Q: What is the target, and where does the binder sit?

A: It is the tail completion protein gp17 from Methylorubrum, possibly just one domain of it. A 92-residue minibinder sits against a largely helical patch.

Q: These are the starting sequences.

Target: MTSAITLTIAMLKANVPVGAIVSDRIEPEMAKNDQLPRIVVRQASGRRTYGLAKTTGLREARVNVLCAAKTFTAADRLASAVIAALENGRHQTADGTRVKTFQDGDDTGTAEPNGSSFTRIVGFRVSASG

Binder: MKEELKAIAKIFFGDDAEDMSESELKELLRNLKRNLKNNPDARPNFADSLREYVADDDDSEAAKLFDKLKKIVDEDPDALLDFFEEILKELD

Predicted structure:
Amino acid sequence: MTSAITLTIAMLKANVPVGAIVSDRIEPEMAKNDQLPRIVVRQASGRRTYGLAKTTGLREARVNVLCAAKTFTAADRLASAVIAALENGRHQTADGTRVKTFQDGDDTGTAEPNGSSFTRIVGFRVSASG
Amino acid sequence: MKEELKAIAKIFFGDDAEDMSESELKELLRNLKRNLKNNPDARPNFADSLREYVADDDDSEAAKLFDKLKKIVDEDPDALLDFFEEILKELD
């Protein structure tokens, strides 16, 4: 069973502009270390992470993608690359599951200084069928 | 060599690449090489980006770089990683 978080991370890792910014620093739930720039993918606030069943039909879950970097411009560049990857994203897993992503709501994420970092948060719907 | 790095960055970041320092461009290429090495699904996506990209000037060094990259990707995707490594060595 593959979660929406796992599918989102796979799509981001396959996206070349995102990978050029963060390399492999894309983690579920929390960062491994303080290295920047990085991405953390979490379930949407107040919702449980859905397990995407290996069945036919349309399934949806929602995720937040936290884009953190050392400067405002770098965080903005990372968030823009993530939006470009996922606002109308498509992916197919090795087992043939078709994944589509859509931006969920406006990108109104606040850049907040956290020590020496800025974070943008962008929400997406993840739909799987197959 | 800075022009080659900038040309690669322009494929993905457009005009934002013009404002990147040489160290930022090196970091992007280093990350891109690692991403392509560790994530095979990124390789066809990179190839698609190259095929869709249209250089601003047909006679530019960027246009020549893109022609070379398209040929490498079509003939031997593994050679792409060697090409990126060669560029990174020349910047040291």

Which residues form the site, and how are substitutions judged?

A: The site runs along the target from Lys13 to Arg25 and takes in Arg77. Every structure here is computed, as is every verdict on whether binding rises, falls or holds; nothing is measured. Substitutions are always in the binder, and each mutant is built on and compared with the current lead, initially the starting design.

Q: What happens with histidine in place of Arg34, lysine in place of Asp41 and glutamine in place of Asn45?

A: The mutant ranks lower. In the starting design, Arg34 lies near the target's like-charged Arg25, Asp41 grazes target Ala14 and His91, and Asn45 hydrogen-bonds to that alanine's backbone. The mutant cannot be placed reliably, so its contacts offer no explanation.

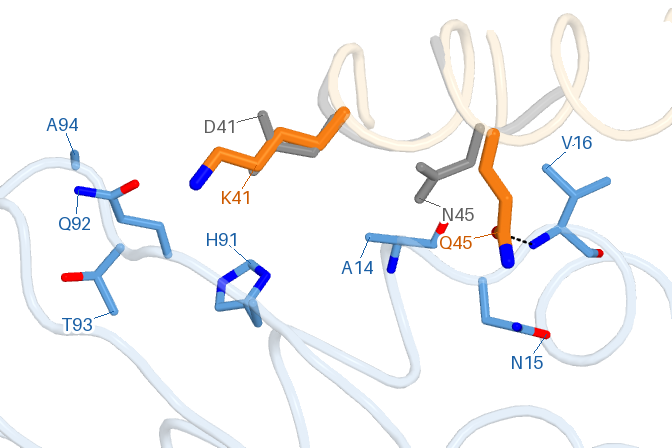
Positions 41 (lysine) and 45 (glutamine) near target Ala14, Val16 and His91, with old side chains gray, new ones orange and target residues blue. Throughout, dashed lines are the polar contacts of just the one model drawn; the text goes by what most predictions agree on, which may be fewer bonds.

Q: And leucine in place of Phe12, isoleucine in place of Leu28 and methionine in place of Val73?

A: This set is expected to enhance affinity and becomes the current lead. Leu12 keeps the phenylalanine's contact with target Val16 but loses Pro17. Ile28 only brushes target Ala20, where leucine rested against Ala20 and Ile21. Position 73 stays off the interface. Thinner contacts do not explain the gain, though smaller or differently shaped side chains may let the binder seat better.

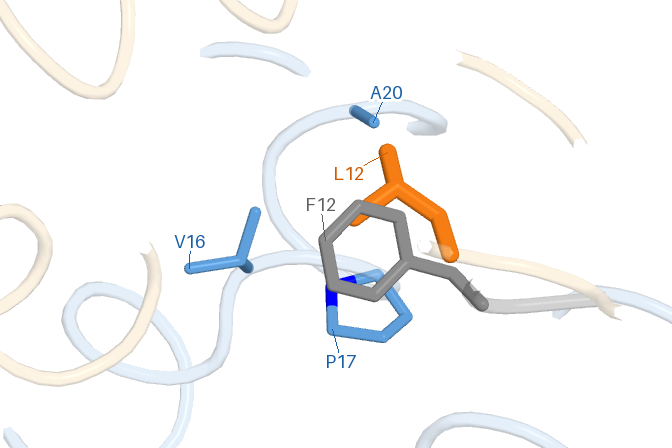
Leucine in place of Phe12, beside target Val16, Pro17 and Ala20.

Q: How about glutamine in place of Arg34, tryptophan in place of Asn39 and methionine in place of Asn45?

A: They are predicted to weaken binding greatly. Hydrogen bonds vanish from position 34 to target Ser23, from 39 to target Asp24 and from 45 to the target's Ala14 backbone. Trp39 still touches target Lys13, and Met45 meets target Asn15 and Val16. Removing the charge near target Arg25 apparently cannot repay the lost polar contacts.

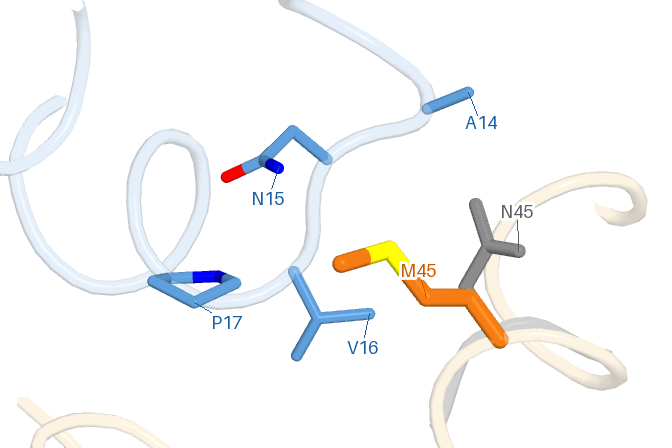
Methionine in place of Asn45, with target Ala14 through Pro17.

Q: What of tyrosine in place of Phe13 and glutamine in place of Asn45?

A: The pair ranks worse. Tyr13 adds a hydrogen bond to the backbone of target Pro17, keeping contact with Pro17 and Ile21 but losing Ala20. Gln45 moves its backbone bond from target Ala14 to Val16. A new hydrogen bond need not pay, since polar groups must shed water to form it.

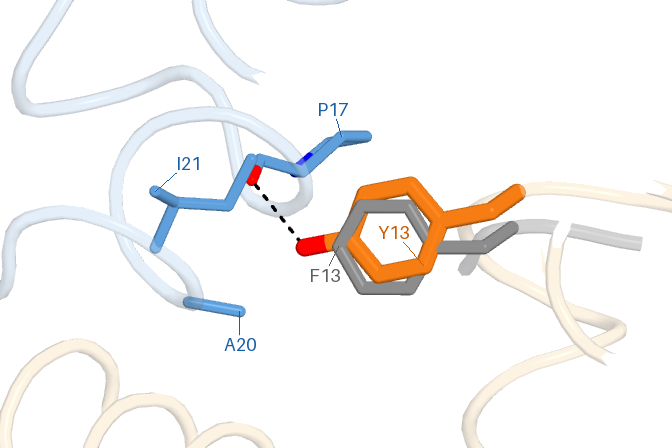
Tyrosine in place of Phe13, near target Pro17, Ala20 and Ile21.

Q: Suppose valine goes in place of Asn31, phenylalanine in place of Asn38 and glutamate in place of Asn45?

A: That is expected to reduce affinity sharply, and no dependable pose emerges. In the lead, Asn31 bonds to the target backbone at Ala20 and Ile21, Asn38 to target Asp24, and Asn45 to the target backbone at Ala14. None of the replacements would normally donate a side-chain hydrogen bond, a plausible cause.

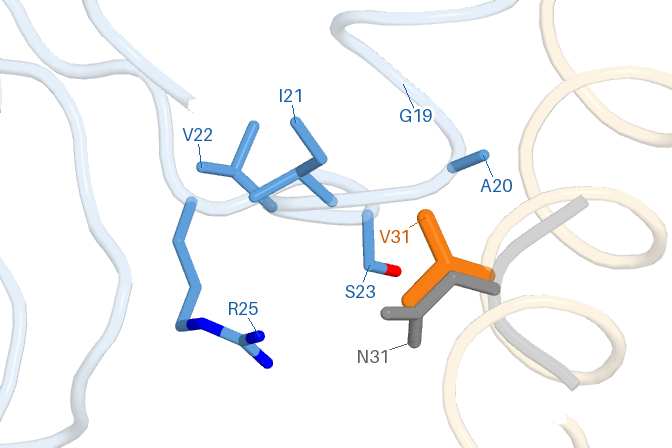
Valine in place of Asn31, overlaid on the lead's pose beside target Gly19 through Ser23 and Arg25.

Q: What does valine in place of Ala42 do alone?

A: It ranks higher and is carried forward. Both residues touch target Ala14, but valine's extra methyl groups probably fill the space better. Nearby, the binder's Asn39 gains a bond to the target's Lys13 backbone, while binder Asn35 shifts its bond from there to target Gly19.

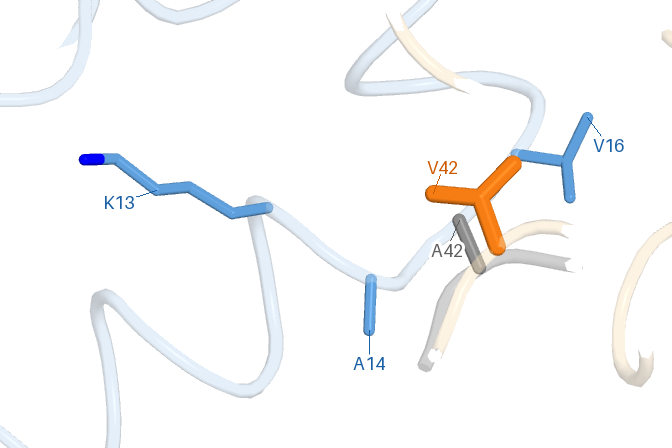
Valine in place of Ala42, near target Lys13, Ala14 and Val16.

Q: And valine in place of Phe46?

A: It is expected to hurt badly. Valine still reaches target Val16, but offers far less surface than the ring. It may cover that nonpolar side chain poorly or leave a gap within the binder.

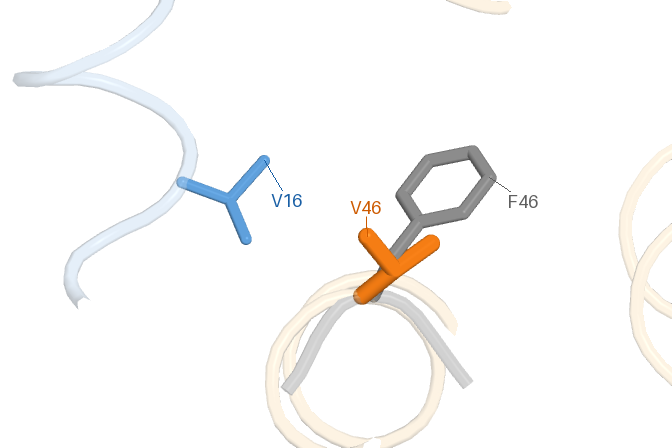
Valine in place of Phe46, beside target Val16.

Q: What about valine in place of Leu36, lysine in place of Asp41 and alanine in place of Asp82?

A: This mutant ranks far lower. Asp41 rests against target Ala14, whereas lysine merely skims Ala14 and His91. Positions 36 and 82 have no lasting target contact before or after, so any effect from them is presumably indirect.

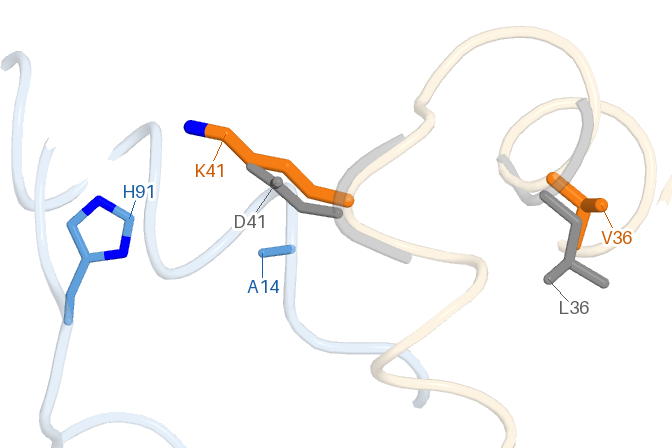
Lysine in place of Asp41 and valine in place of Leu36, with target Ala14 and His91.

Q: How do methionine in place of Ser49 and glycine in place of Asp59 fare?

A: They are predicted to strengthen binding, and both join the current lead. Serine makes no stable contact, but the longer, nonpolar methionine reaches target Val16 and Pro17. That is the likelier source of the gain, although Gly59, in a loop off the interface, may contribute.

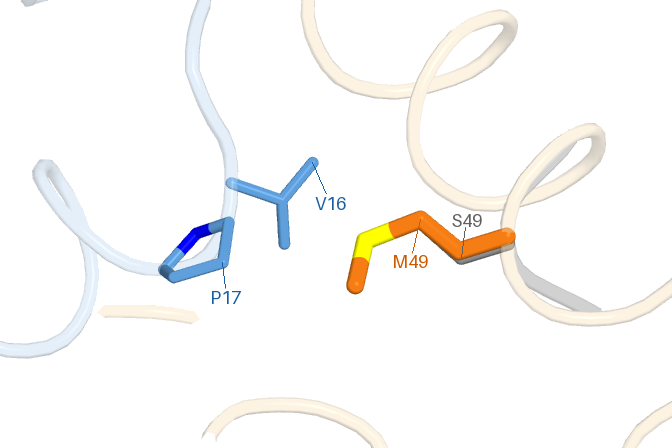
Methionine in place of Ser49, near target Val16 and Pro17.

Q: And isoleucine in place of Asp16, alanine in place of Met20 and leucine in place of Phe46?

A: The combination ranks much worse. Ile16 leans on target Arg77, which aspartate only grazed, but removes a negative charge near it. Ala20 in the binder loses most of methionine's contact with that arginine. Leu46 still meets target Val16, though shrinking this side chain may again be costly.

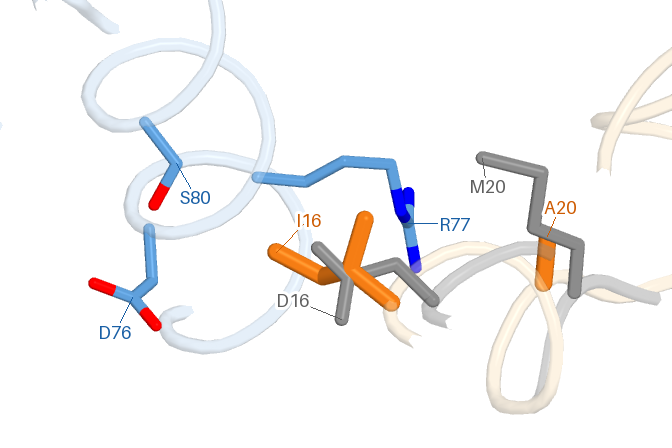
Isoleucine in place of Asp16 and alanine in place of Met20, near target Asp76, Arg77 and Ser80.

Q: What about valine in place of Glu27?

A: Predicted affinity is essentially unchanged, so the current lead stays. Either residue only brushes target Ala20, suggesting a tolerant position at the rim.

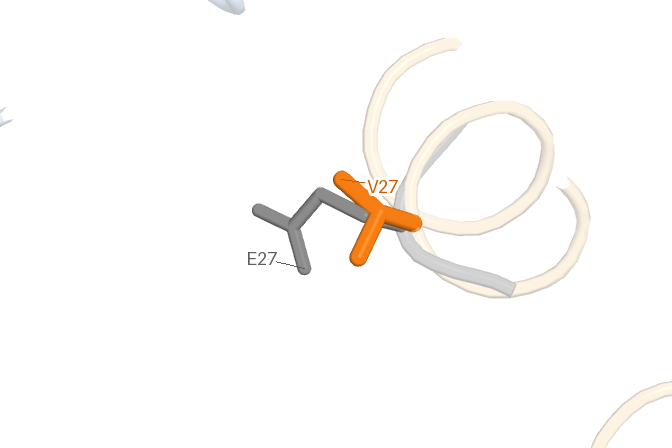
Valine in place of Glu27, with no target residue close enough to draw.

Q: And leucine in place of Phe13 with phenylalanine in place of Asn45?

A: These are expected to reduce affinity substantially. Leu13 keeps target Ile21 but loses Pro17. Phe45 touches target Ala14 without asparagine's backbone bond, and the binder's Val42 loses its own contact there, perhaps crowded out by the ring.

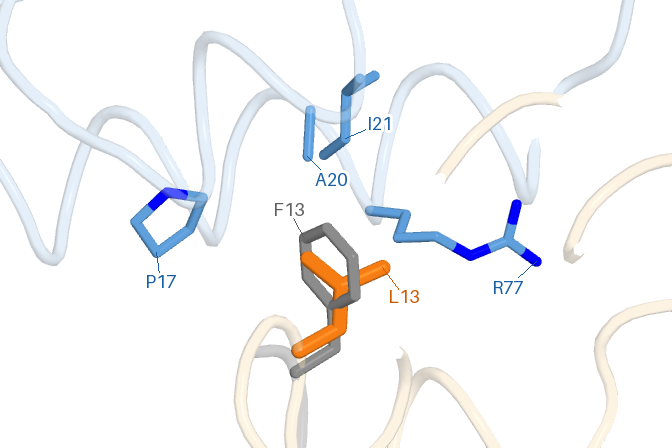
Leucine in place of Phe13, with target Pro17, Ala20, Ile21 and Arg77.

Q: What comes of serine in place of Met1, histidine in place of Asn31 and glutamine in place of Asn45?

A: The mutant ranks better and takes over as the current lead. His31 preserves the bonds to the target backbone at Ala20 and Ile21, along with contact to Ala20 and Ser23; its ring may fit more snugly. Gln45 lies against target Ala14 without the former hydrogen bond, and position 1 is off the interface. Glutamine also appeared in two lower-ranked mutants, so histidine is a tempting explanation, but it is not isolated.

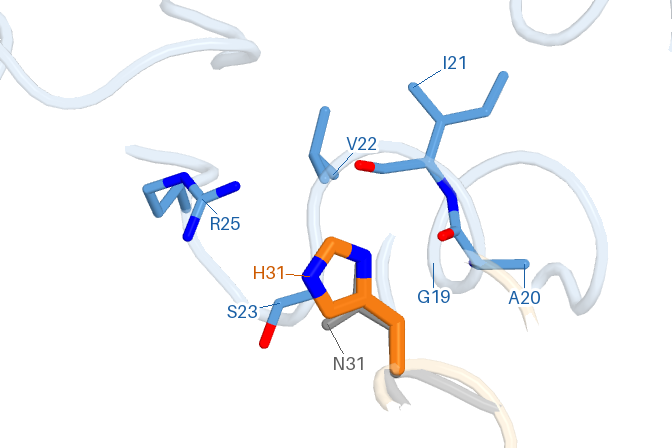
Histidine in place of Asn31, beside target Gly19 through Ser23 and Arg25.

Q: How about tyrosine in place of Phe13 and alanine in place of Val42?

A: They are predicted to weaken binding markedly. Tyrosine again bonds to the target's Pro17 backbone. Ala42 hardly reaches target Ala14, and the binder's Asp41 and Gln45 also leave it, with Gln45 turning toward target Asn15 and Val16. This fits a role for valine in steadying that corner.

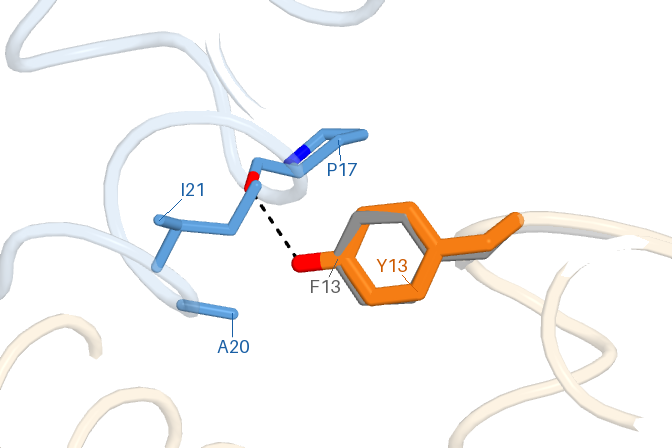
Tyrosine in place of Phe13, alongside target Pro17, Ala20 and Ile21.

Q: And tyrosine in place of Phe13 with asparagine in place of His31?

A: That pairing ranks lower. Asn31 retains the backbone bond to target Ala20 but drops the one to Ile21. Tyr13 makes its usual bond to target Pro17. All three tyrosine mutants fall behind, which suggests the hydroxyl is unwelcome, though each carries another substitution.

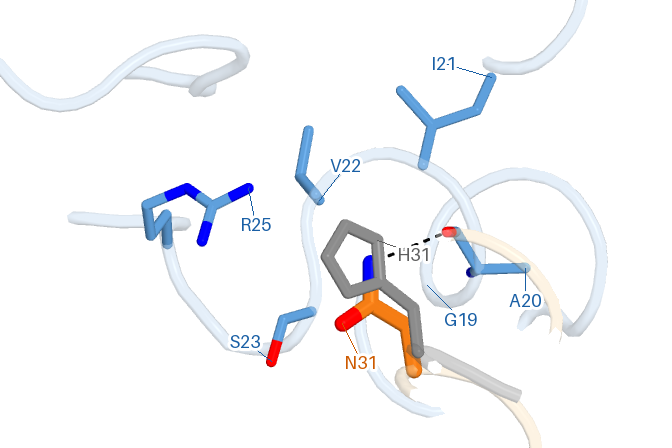
Asparagine in place of His31, beside target Gly19 through Ser23 and Arg25.

Q: What does valine in place of Leu36 do by itself?

A: It is expected to hurt. Neither residue holds a target contact, yet the binder's Gln45 swings from target Ala14 to Val16. Valine is shorter and less suited to helices, so it may disturb the framework behind the interface.

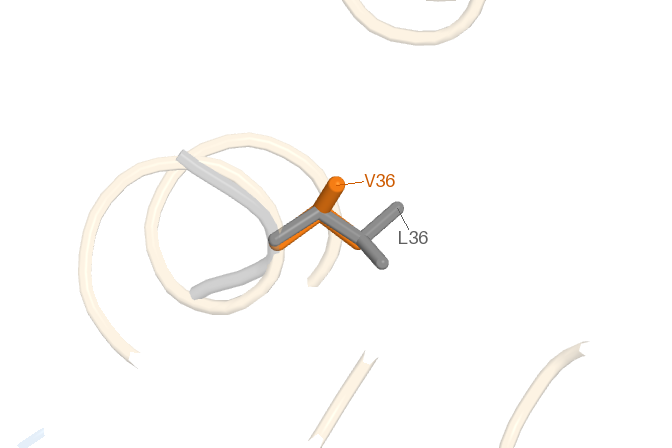
Valine in place of Leu36, with no target residue near enough to show.

Q: And phenylalanine in place of Leu12?

A: It ranks far worse, leaving the binder's position uncertain. Leucine only skims target Val16, Pro17 and Ala20, so the larger ring may not fit, especially now that binder Met49 also reaches the first two. This suggests leucine contributed to the earlier gain.

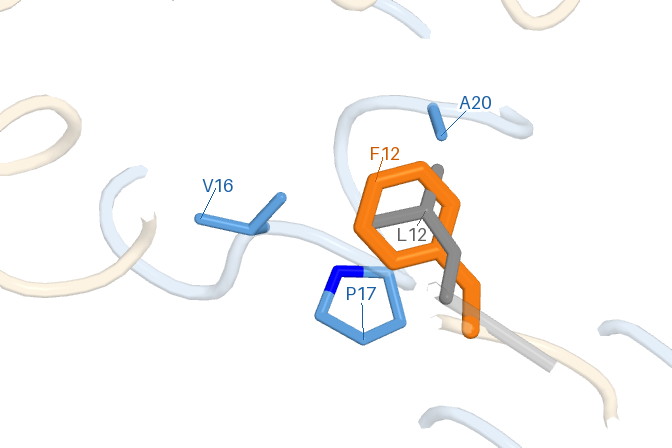
Phenylalanine in place of Leu12, near target Val16, Pro17 and Ala20.

Q: What about alanine in place of Val42, alanine in place of Asp82 and asparagine in place of Asp92?

A: A large drop in affinity is predicted. Ala42 still touches target Ala14, but the binder's Asn35 and Asn39 lose their bonds to the target backbone at Gly19 and Lys13. Those bonds arrived with valine, making its removal a suspect. Positions 82 and 92 remain off the interface.

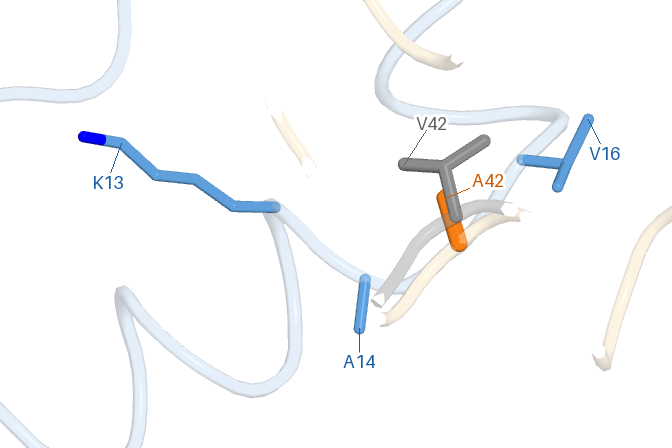
Alanine in place of Val42, with target Lys13, Ala14 and Val16.

Q: And lysine in place of Asp41 alone?

A: It ranks worse. Lysine keeps contact with target Ala14 and adds His91, while binder Gln45 shifts from target Ala14 to Val16. The contacts give no clear reason. Aspartate may better suit the start of this binder helix, or the vicinity of the target's positive Lys13.

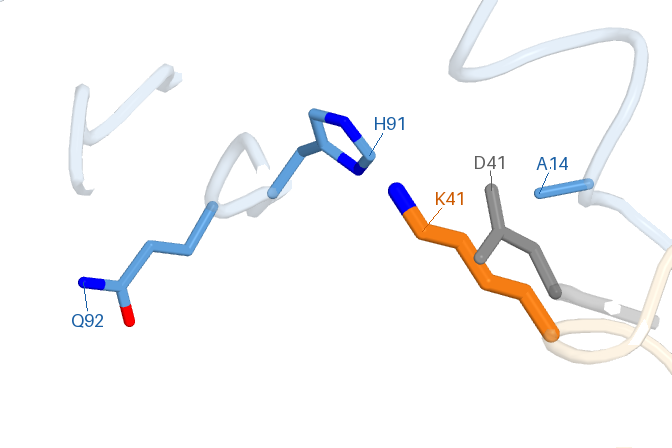
Lysine in place of Asp41, near target Ala14, His91 and Gln92.

Q: Which design comes out best overall?

A: The current lead, which carries Ser1, Leu12, Ile28, His31, Val42, Gln45, Met49, Gly59 and Met73. It ranks far higher than the start, and its interface is predicted with confidence.

Final binder: SKEELKAIAKILFGDDAEDMSESELKEILRHLKRNLKNNPDVRPQFADMLREYVADDDGSEAAKLFDKLKKIMDEDPDALLDFFEEILKELD

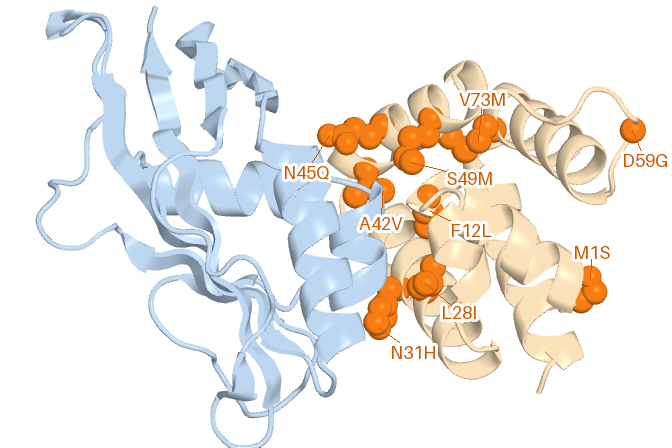
The whole final complex, with the target pale blue, the binder pale orange and side chains that differ from the start as orange spheres.

Q: So what does this target want from a binder?

A: The predictions favor well-fitted nonpolar cover for the target's Ala14, Val16, Pro17 and Ile21. In the binder, that means valine at 42, phenylalanine at 46 and leucine at 12, each supported by a single substitution. Methionine at 49 and phenylalanine at 13 are also favored, on evidence from combined changes.

Around this cover, the predictions favor hydrogen-bond donors. Binder His31, Asn35 and Asn39 engage the target backbone, and Arg34 bonds to target Ser23. Binder Asp41 and Gln45 flank target Ala14. Target Arg77 meets binder Met20 and forms a salt bridge with binder Glu24, a position never varied.

They argue against a ring at binder position 12, smaller residues at 42 or 46, lysine at 41 and valine at 36, even though 36 lies off the interface. Less certainly, they disfavor tyrosine or leucine at 13 and replacing the polar rim with nonpolar side chains.